Engineer: Here are the two sequences. What are we looking at, and how does the starting design sit?

Target, an anti-sigma factor antagonist from a Spirochaetota bacterium: MVTVENNTITLHCEKATPDDKVEVEYAVERLLLSGATVIYFDLSKTIYLPSTLMGYLMWKKQDLQKKGKDIQIIAISSSLRKVFEETRLIEFFGIK
Starting design, a nanobody: QVQLQESGGGLVQAGGSLRLSCAASGTIRNYIFMGWYRQAPGKEREFVATIFEAGDIFYADSVKGRFTISRDNAKNTVYLQMNSLKPEDTAVYYCAVLLDRPNYEIYWGQGTQVTVSS

Structure prediction before any mutation:
């Protein structure tokens, strides 16, 4: 399940699925149509991202940055943080 | 369990080229991405290039246009073609794979030295 509040997309699932990617894509596009320039992600409840969703987030961030927009991950679980640190995705997404 | 073995490193003059290979043993049909990282002495390991299972490719800005990642799924092998090498590319290059289920873990090779002289 995915919810949207204040330009923030929250994933409530522990292990994300391809269906969650569909919801994420829809949420991103609706926020862009409504004028959002920075889209925030809260992944604090999620410990696993499938390849297609991880790839989508990377592709979309780069695409939006070319247009003066951005994706920012504002929270991640400790488990997902460890993977992102080892793979240097912390740096790619600028996660604090 | 996955074991990764890099090869193709060596000494090369600036402006030269090298091609790295990383052969994976074991079952890696379910992975998130495979890629290359590097670590220079006294520095943190840094991202170089990745190729995702679906084919998406990402490069570090410092290597864009000079390095090309590719794969041969039949051989469970990923390659890094490095052109226009600079002394600042000197590092130990590591192959990595982020596995999908069941483990969702990153595995590392032993590394191969690349030295670029002026």

Analyst: Numbering runs straight along each chain, not by an antibody scheme. Every effect I give rests on how a structure prediction model scores the interface, so poses and outcomes alike are computed, not measured.

In the starting pose, the binder covers a loop and helix surface on the target. From CDR3, Tyr104 packs on the target's Tyr48, Leu80 and Val83, and Asp100 hydrogen-bonds to Tyr48. From CDR1, Ile32 and Phe33 reach Met54. From CDR2, Phe52 and Phe58 lie along Met58. Framework residues Tyr37, Glu44, Arg45 and Phe47 gather around the target's Arg88, with Glu44 forming a salt bridge to it.

Engineer: The first step combines three mutations: aspartate 56 to asparagine in CDR2, and tyrosine 104 to proline and glutamate 105 to lysine in CDR3. Are they tolerated without loss of affinity?

Analyst: No, predicted affinity is largely lost, and the parent stays. Asp56 and Glu105 have no steady target contact in the parent, whereas Tyr104 also hydrogen-bonds through its side chain to the backbone of Leu49. The variant has no reliable placement on the target. Proline offers neither an aromatic ring nor a hydroxyl, which probably hurts, though the three mutations aren't separated.

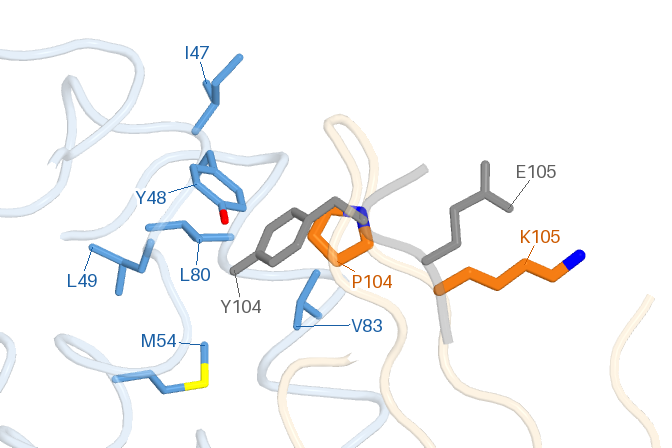
Tyrosine 104 to proline and glutamate 105 to lysine, with the old side chains gray, the new ones orange, and target residues including Tyr48, Leu49, Leu80 and Val83 blue. Throughout, dashed lines are the polar contacts of just the one model drawn; the text follows the consensus of the predictions, so the two can differ.

Engineer: Next, two CDR2 mutations: phenylalanine 52 to methionine and aspartate 56 to glutamate. Would the binder bind better or worse?

Analyst: Much worse, by prediction, so the parent is unchanged. Phe52 packs on the target's Met54, Gly55 and Met58, while Asp56 touches nothing steadily. With both mutations the model can't settle the binder confidently. Losing the aromatic ring at 52 may contribute, but the contacts don't show which mutation matters.

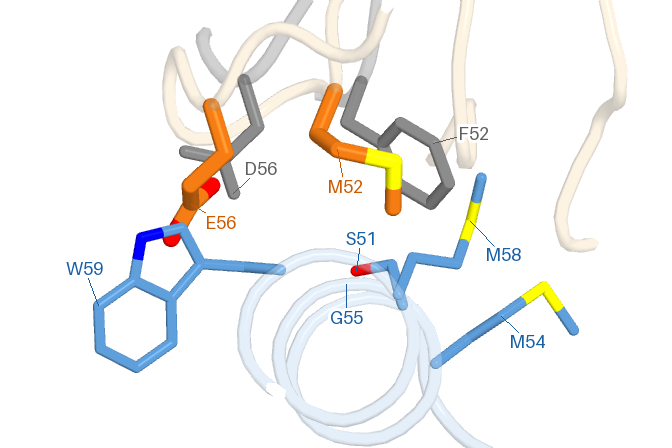
Phenylalanine 52 to methionine and aspartate 56 to glutamate, near the target's Met54, Gly55, Met58 and Trp59.

Engineer: Predict the consequence of phenylalanine 52 to leucine, proline 102 to glycine and isoleucine 106 to valine for target engagement.

Analyst: Stronger engagement is predicted, and this becomes the parent. Leu52 keeps Gly55 and Met58 but gives up Met54. Gly102 now grazes Tyr48, and Val106 keeps Thr87 while dropping Glu86. Around them, Phe33 moves from Met54 to Met58, Phe58 adds Phe92, and Tyr104 adds Leu49. Ile32 loses its backbone hydrogen bond to Ser51, and Leu98 loses Met54. The smaller side chains may let the loops settle better, but the gain belongs to the set.

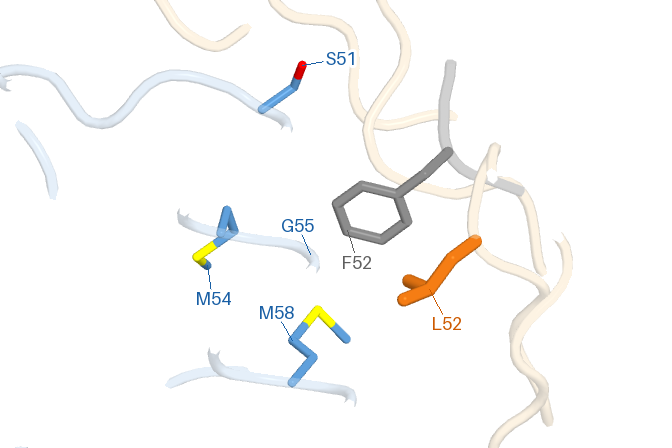
Phenylalanine 52 to leucine, beside the target's Ser51, Met54, Gly55 and Met58.

Engineer: From that parent, phenylalanine 33 goes to leucine in CDR1 and asparagine 103 to arginine in CDR3. Should I expect these mutations to leave binding intact, or change it?

Analyst: Change it, much for the worse in the prediction; the parent stays. Phe33 packs on the target's Met58, Thr87 and Leu89, but Leu33 holds none of them steadily. Asn103 only brushes Tyr48, and Arg103 loses even that. Tyr104 also loses Phe84, while the binder's Trp108 gains a hydrogen bond to Glu86. Leucine is probably too small to replace the aromatic ring, though the arginine could share the blame.

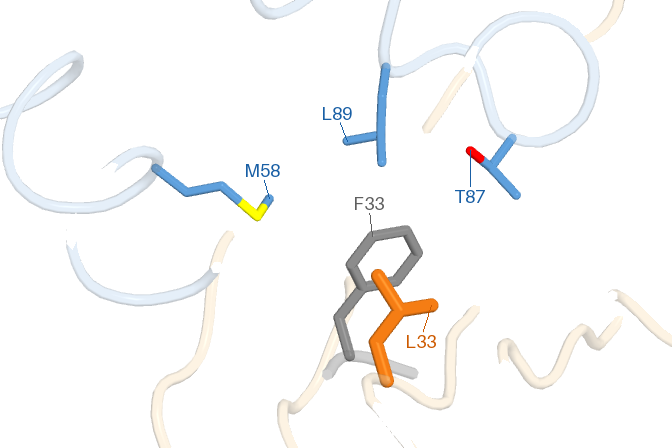
Phenylalanine 33 to leucine, facing the target's Met58, Thr87 and Leu89.

Engineer: Now two CDR3 mutations, aspartate 100 to methionine and glycine 102 to lysine. Are they tolerated without loss of affinity?

Analyst: No, a large loss of affinity is predicted, and the parent holds. Asp100 hydrogen-bonds to Tyr48 and to the backbone of Ser51, and packs on both residues. Met100 keeps only the packing on Tyr48, and Lys102 loses Gly102's light touch there. CDR2 loosens too: Leu52 loses Met58 and Phe58 loses Phe92. Methionine can't replace a charged hydrogen-bonding group, a likely part of the cost.

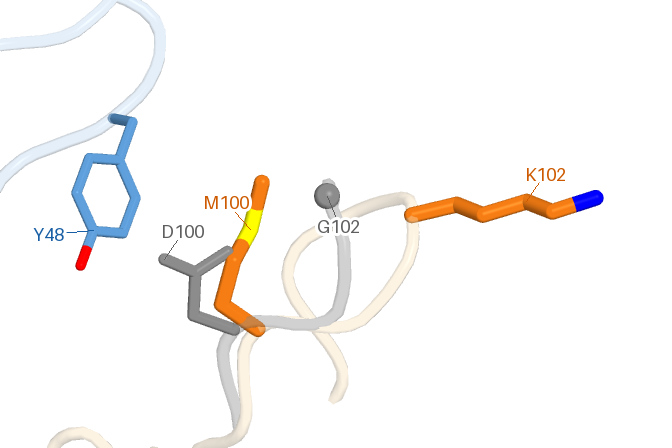
Aspartate 100 to methionine and glycine 102 to lysine near the target's Tyr48, with the old binder laid onto the new pose.

Engineer: Phenylalanine 33 to asparagine, isoleucine 57 to threonine and glycine 102 to leucine: would the binder bind better or worse?

Analyst: Far worse, as modelled, and the parent carries on. Ile57 and Gly102 make only glancing contacts, with Gln62 and Tyr48, while Phe33 packs on Met58, Thr87 and Leu89. The variant's position on the target is too uncertain to read new contacts from. Polar asparagine suits that largely greasy patch poorly, which may explain part of the loss.

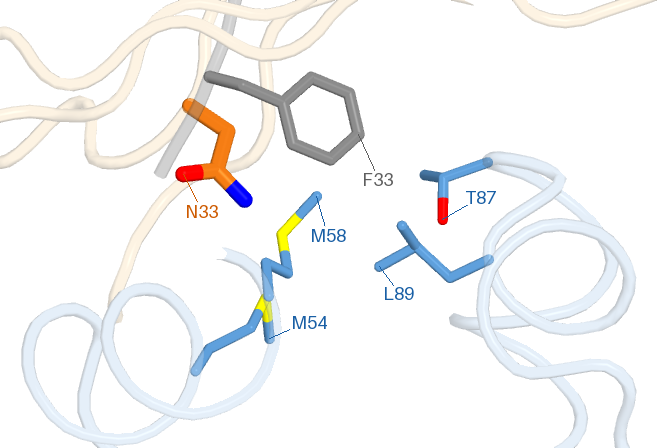
Phenylalanine 33 to asparagine, with the target's Met54, Met58, Thr87 and Leu89.

Engineer: Predict the consequence of glutamate 53 to arginine in CDR2 and asparagine 103 to tyrosine in CDR3.

Analyst: Probably stronger engagement, and both mutations enter the parent. The contacts barely explain it: residue 53 has no steady target contact before or after, and residue 103 lightly touches Tyr48 either way. The pair earns the predicted gain together, and neither can be singled out.

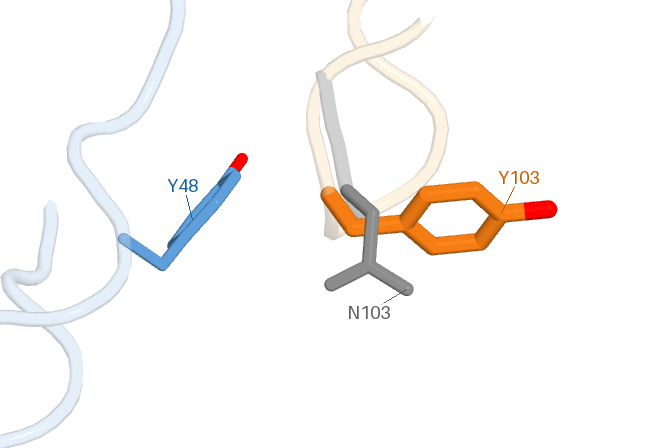
Asparagine 103 to tyrosine, beside the target's Tyr48.

Engineer: Should I expect isoleucine 32 to valine in CDR1 and leucine 52 to threonine in CDR2 to leave binding intact, or change it?

Analyst: Change it, for the better by prediction, and the pair joins the parent. Val32 still packs on Ser51 and Met54. Thr52 keeps Met58 but drops Gly55. Elsewhere, Asp100 gains a hydrogen bond to Ser51 and Leu98 gains Val83, while Tyr104 loses its packing on Leu49. Trimming these side chains may ease the fit, but the contacts don't divide the credit.

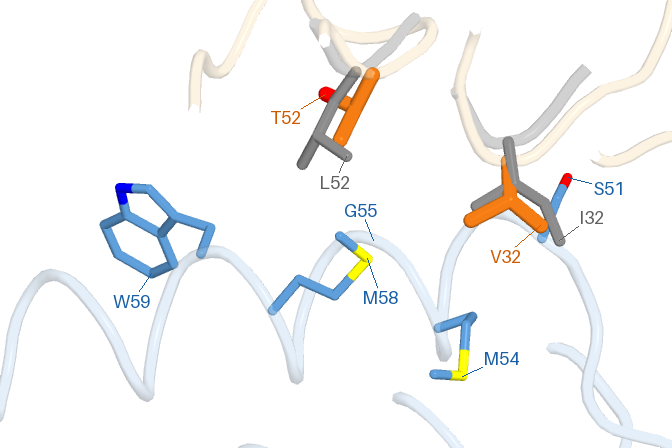
Isoleucine 32 to valine and leucine 52 to threonine, around the target's Ser51, Met54, Gly55, Met58 and Trp59.

Engineer: Threonine 50 to arginine in CDR2 and glycine 102 to serine in CDR3 come next. Are they tolerated without loss of affinity?

Analyst: Yes, with predicted affinity about unchanged, but the parent is kept. Thr50 just touches Met58; Arg50 packs on it and hydrogen-bonds to the backbone of Thr87. Ser102 grazes Lys15 as well as Tyr48. Against that, Val32 loses Met54, Val106 loses Val83, and Glu44 loses its salt bridge with Arg88. The gains and losses plausibly offset each other.

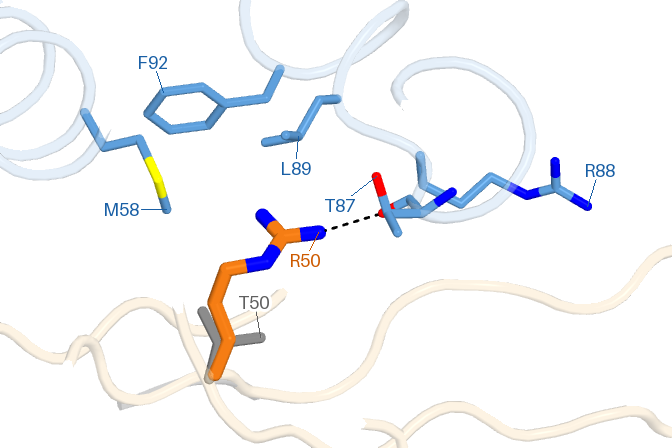
Threonine 50 to arginine, near the target's Met58, Thr87, Arg88, Leu89 and Phe92.

Engineer: Would the binder bind better or worse after aspartate 56 to isoleucine and glycine 102 to phenylalanine?

Analyst: Much worse, it's predicted, so the parent stands. Ile56 still packs on Trp59, as Asp56 does. Phe102 packs on Tyr48, where Gly102 only brushes it, but Tyr104 loses Tyr48 while picking up Leu49 and Phe84. Leu98 and Val106 both lose Val83. A bulky ring in place of glycine may crowd CDR3, though the isoleucine isn't cleared.

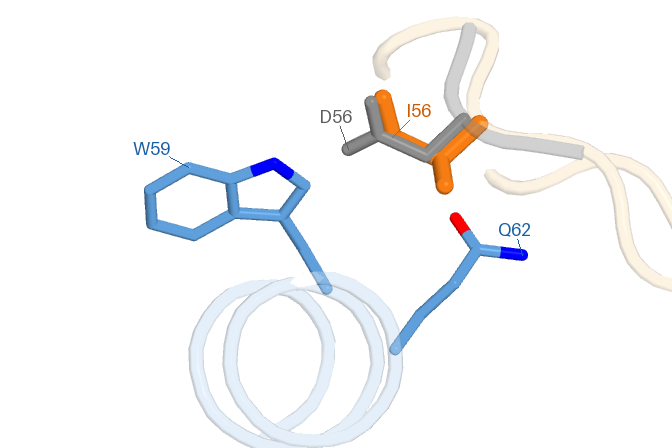
Aspartate 56 to isoleucine, beside the target's Trp59 and Gln62.

Engineer: Predict the consequence of asparagine 30 to serine in CDR1, with glycine 102 to alanine and tyrosine 104 to proline in CDR3.

Analyst: Probably much weaker engagement, with no change of parent. Asn30 hydrogen-bonds to Ser51, but Ser30 merely skims it. Ala102 makes only light contact with Ile47 and Tyr48. Pro104 keeps Leu80 and Val83 but loses Tyr48, Met54 and the hydrogen bond to the backbone of Leu49. Losing tyrosine's ring and hydroxyl is a likely contributor, within a triple change.

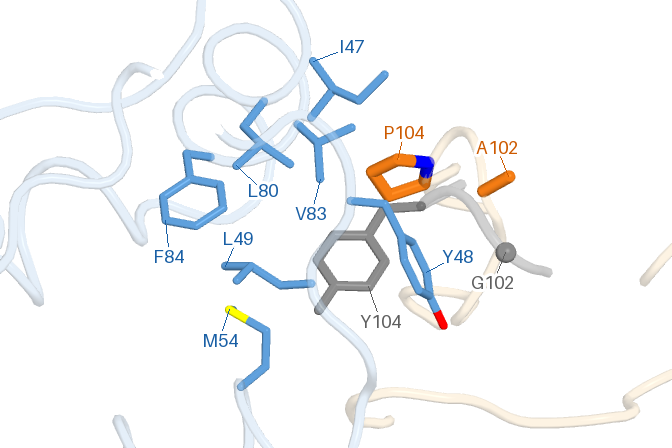
Tyrosine 104 to proline and glycine 102 to alanine, among target residues including Tyr48, Leu49, Met54, Leu80 and Val83.

Engineer: Should I expect phenylalanine 33 to leucine and valine 106 to proline to leave binding intact, or change it?

Analyst: Change it, and sharply for the worse in the prediction; the parent remains. Leu33 keeps Met58 but loses Thr87 and Leu89. Pro106 trades Val83 and Thr87 for Glu86, and Tyr104 gains Leu49. The smaller, non-aromatic leucine again covers less of the target, a plausible part of the loss alongside the proline.

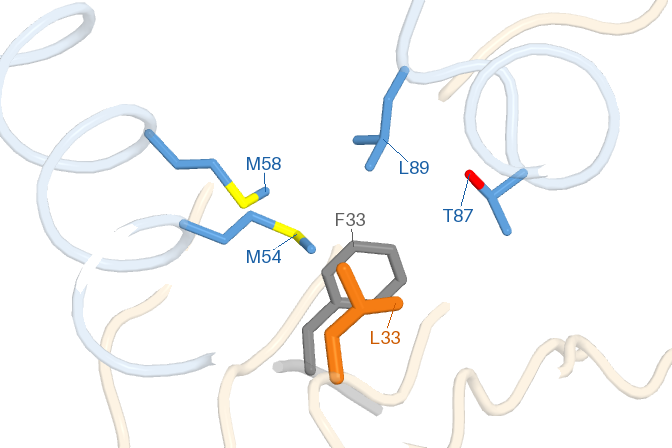
Phenylalanine 33 to leucine, with the target's Met54, Met58, Thr87 and Leu89.

Engineer: Phenylalanine 58 to alanine, aspartate 100 to alanine and tyrosine 104 to aspartate: are these tolerated without loss of affinity?

Analyst: No, predicted affinity drops heavily, and the parent is retained. Phe58 packs on Met58, Trp59, Gln62 and Phe92; Asp100 hydrogen-bonds to Tyr48 and Ser51; Tyr104 packs on Tyr48, Met54, Leu80 and Val83. The variant has no dependable pose. Removing two large aromatics and a hydrogen-bonding side chain probably strips away too much at once to rank the damage.

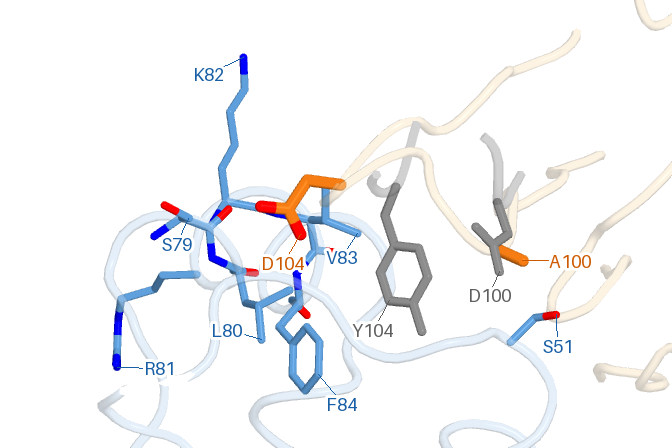
Tyrosine 104 to aspartate and aspartate 100 to alanine, near the target's Ser51, Leu80 and Val83, with the variant laid onto the earlier design's pose.

Engineer: Now valine 32 to lysine, isoleucine 57 to threonine and valine 106 to glutamate. Would the binder bind better or worse?

Analyst: Far worse, according to the prediction, and the parent stays put. Val32 packs on Ser51 and Met54, Val106 on Val83 and Thr87, and Ile57 makes a backbone hydrogen bond to Gln62. None of this can be traced in the variant, whose placement is unclear. Putting charges where two valines meet greasy target side chains is a likely problem.

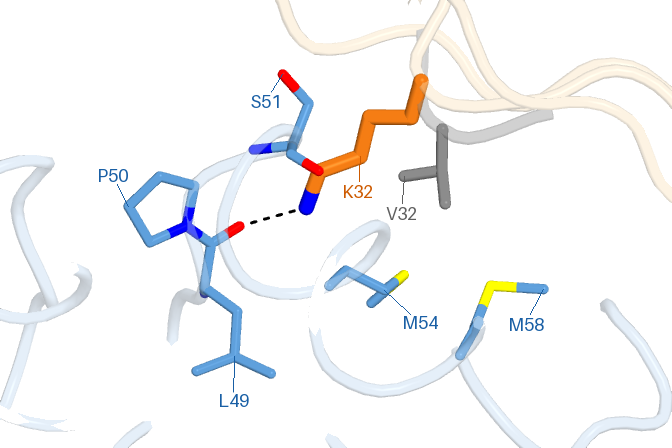
Valine 32 to lysine, around the target's Leu49, Pro50, Ser51, Met54 and Met58.

Engineer: Predict the consequence of threonine 50 to valine, glycine 102 to alanine and tyrosine 103 to phenylalanine.

Analyst: Probably weaker engagement, so the parent isn't replaced. Val50 and Ala102 keep the same slight contacts, with Met58 and Tyr48. Phe103 loses Tyr103's light touch on Tyr48, and Tyr104 swaps its packing on Tyr48 for Leu49. These shifts are too small to explain the loss securely or assign it to one mutation.

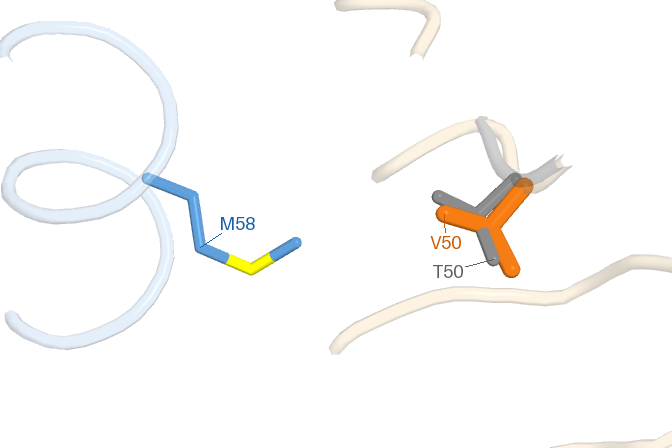
Threonine 50 to valine, beside the target's Met58.

Engineer: Should I expect valine 32 to isoleucine and valine 106 to isoleucine to leave binding intact, or change it?

Analyst: Change it, for the worse by prediction, and the parent stays. Ile32 still packs on Ser51 and Met54, but Ile106 keeps only Thr87 and loses Val83. Phe33 loses Leu89 and Asp100 loses a hydrogen bond to Ser51, while Tyr104 gains Leu49. The added bulk may disturb the neighbouring fit, though the two positions aren't tested apart.

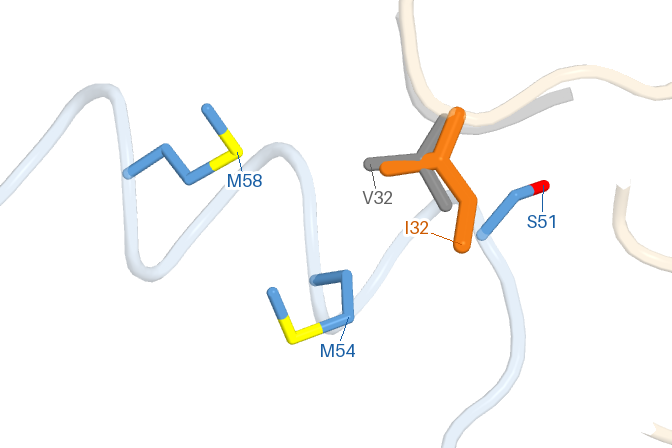
Valine 32 to isoleucine, near the target's Ser51, Met54 and Met58.

Engineer: Aspartate 56 to glutamate and isoleucine 57 to lysine, both in CDR2: are they tolerated without loss of affinity?

Analyst: Yes, with affinity predicted to be about the same; the parent is kept. Glu56 retains the packing on Trp59 and adds a hydrogen bond to Gln62. Lys57 keeps the backbone hydrogen bond to Gln62. Glutamate preserves aspartate's negative charge, and residue 57's hydrogen bond doesn't depend on its side chain, which probably explains the tolerance.

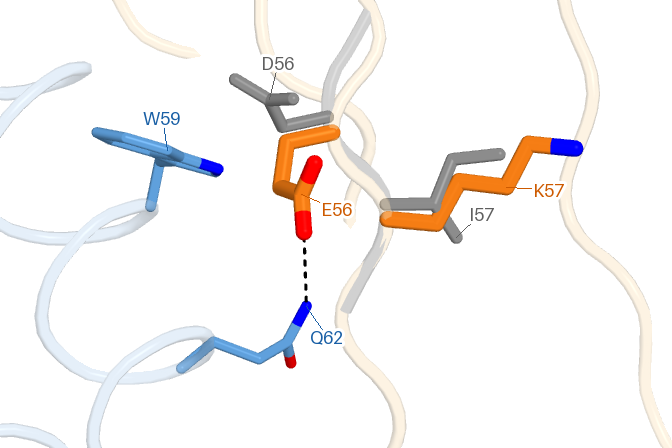
Aspartate 56 to glutamate and isoleucine 57 to lysine, facing the target's Trp59 and Gln62.

Engineer: Would the binder bind better or worse after aspartate 100 to isoleucine and tyrosine 104 to valine?

Analyst: Much worse, in the model's view, leaving the parent as it is. Asp100's hydrogen bonds to Tyr48 and Ser51 are at stake, as are Tyr104's packing and its link to the backbone of Leu49. No trustworthy pose emerges. Neither replacement side chain can form hydrogen bonds, a likely reason for the loss, but their shares are unknown.

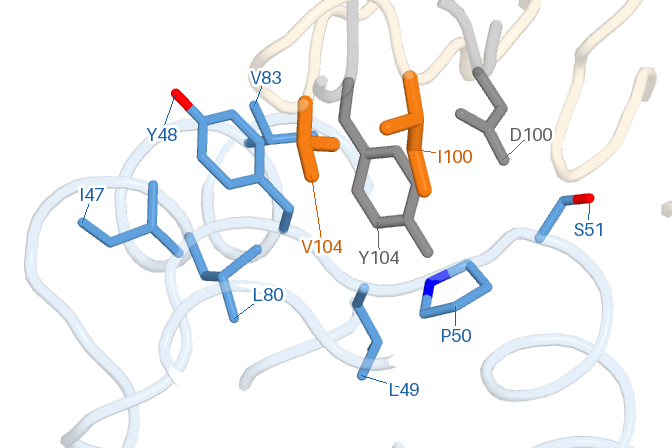
Tyrosine 104 to valine and aspartate 100 to isoleucine, with target residues including Tyr48, Leu49, Ser51, Leu80 and Val83.

Engineer: Predict the consequence of tyrosine 103 to phenylalanine and tyrosine 104 to arginine.

Analyst: Probably much weaker engagement, and the parent is not displaced. Tyr103 only skims Tyr48, while Tyr104 packs on Tyr48, Met54, Leu80 and Val83. The mutated binder can't be placed with confidence. Arginine brings charge and no aromatic ring to a mostly greasy pocket, which likely hurts, though both residues change.

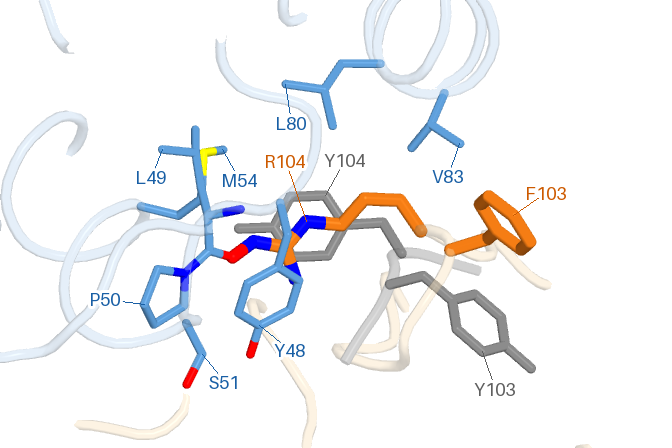
Tyrosine 104 to arginine and tyrosine 103 to phenylalanine, around the target's Tyr48, Leu49, Met54, Leu80 and Val83.

Engineer: Which design comes out on top, and what does this target want from a binder?

Analyst: The parent formed at the isoleucine 32 to valine and leucine 52 to threonine step is the overall best, predicted to bind far better than the start. It carries Val32, Thr52, Arg53, Gly102, Tyr103 and Val106.

Final design: QVQLQESGGGLVQAGGSLRLSCAASGTIRNYVFMGWYRQAPGKEREFVATITRAGDIFYADSVKGRFTISRDNAKNTVYLQMNSLKPEDTAVYYCAVLLDRGYYEVYWGQGTQVTVSS

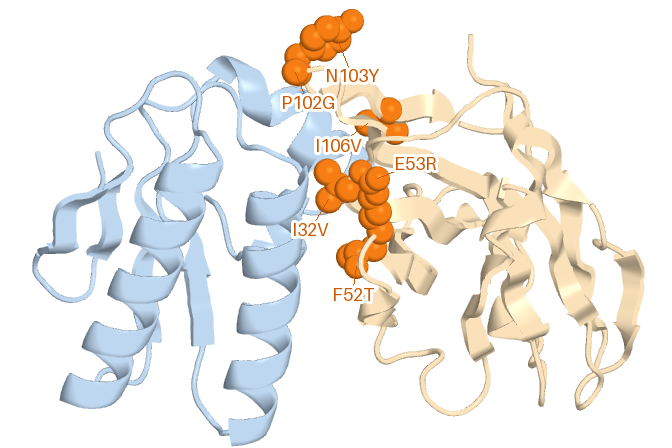
The whole final complex, with the target pale blue, the binder pale orange, and side chains that differ from the start shown as orange spheres.

The predictions favor keeping Tyr104: proline, aspartate, valine and arginine all accompany large losses. They also favor an aromatic at 33, against Met58, Thr87 and Leu89, and a hydrogen-bonding aspartate at 100, facing Tyr48 and Ser51. Phe58 looks valuable across Met58, Trp59 and Phe92, but its only test is within a triple change.

Around these anchors, small side chains do well. Valine at 32 and 106 appears in improved sets; charge at both, or proline at 106, appears in failing ones. Threonine suits 52 in the best design. At 102, glycine or serine looks safer than lysine, leucine or phenylalanine, and alanine appears only in losing sets. At 56, a negative charge seems the safer choice, although glutamate also appears in one failed pair. Since most mutations travel together, these are leanings, not isolated effects, and whether any of these designs really binds remains unknown.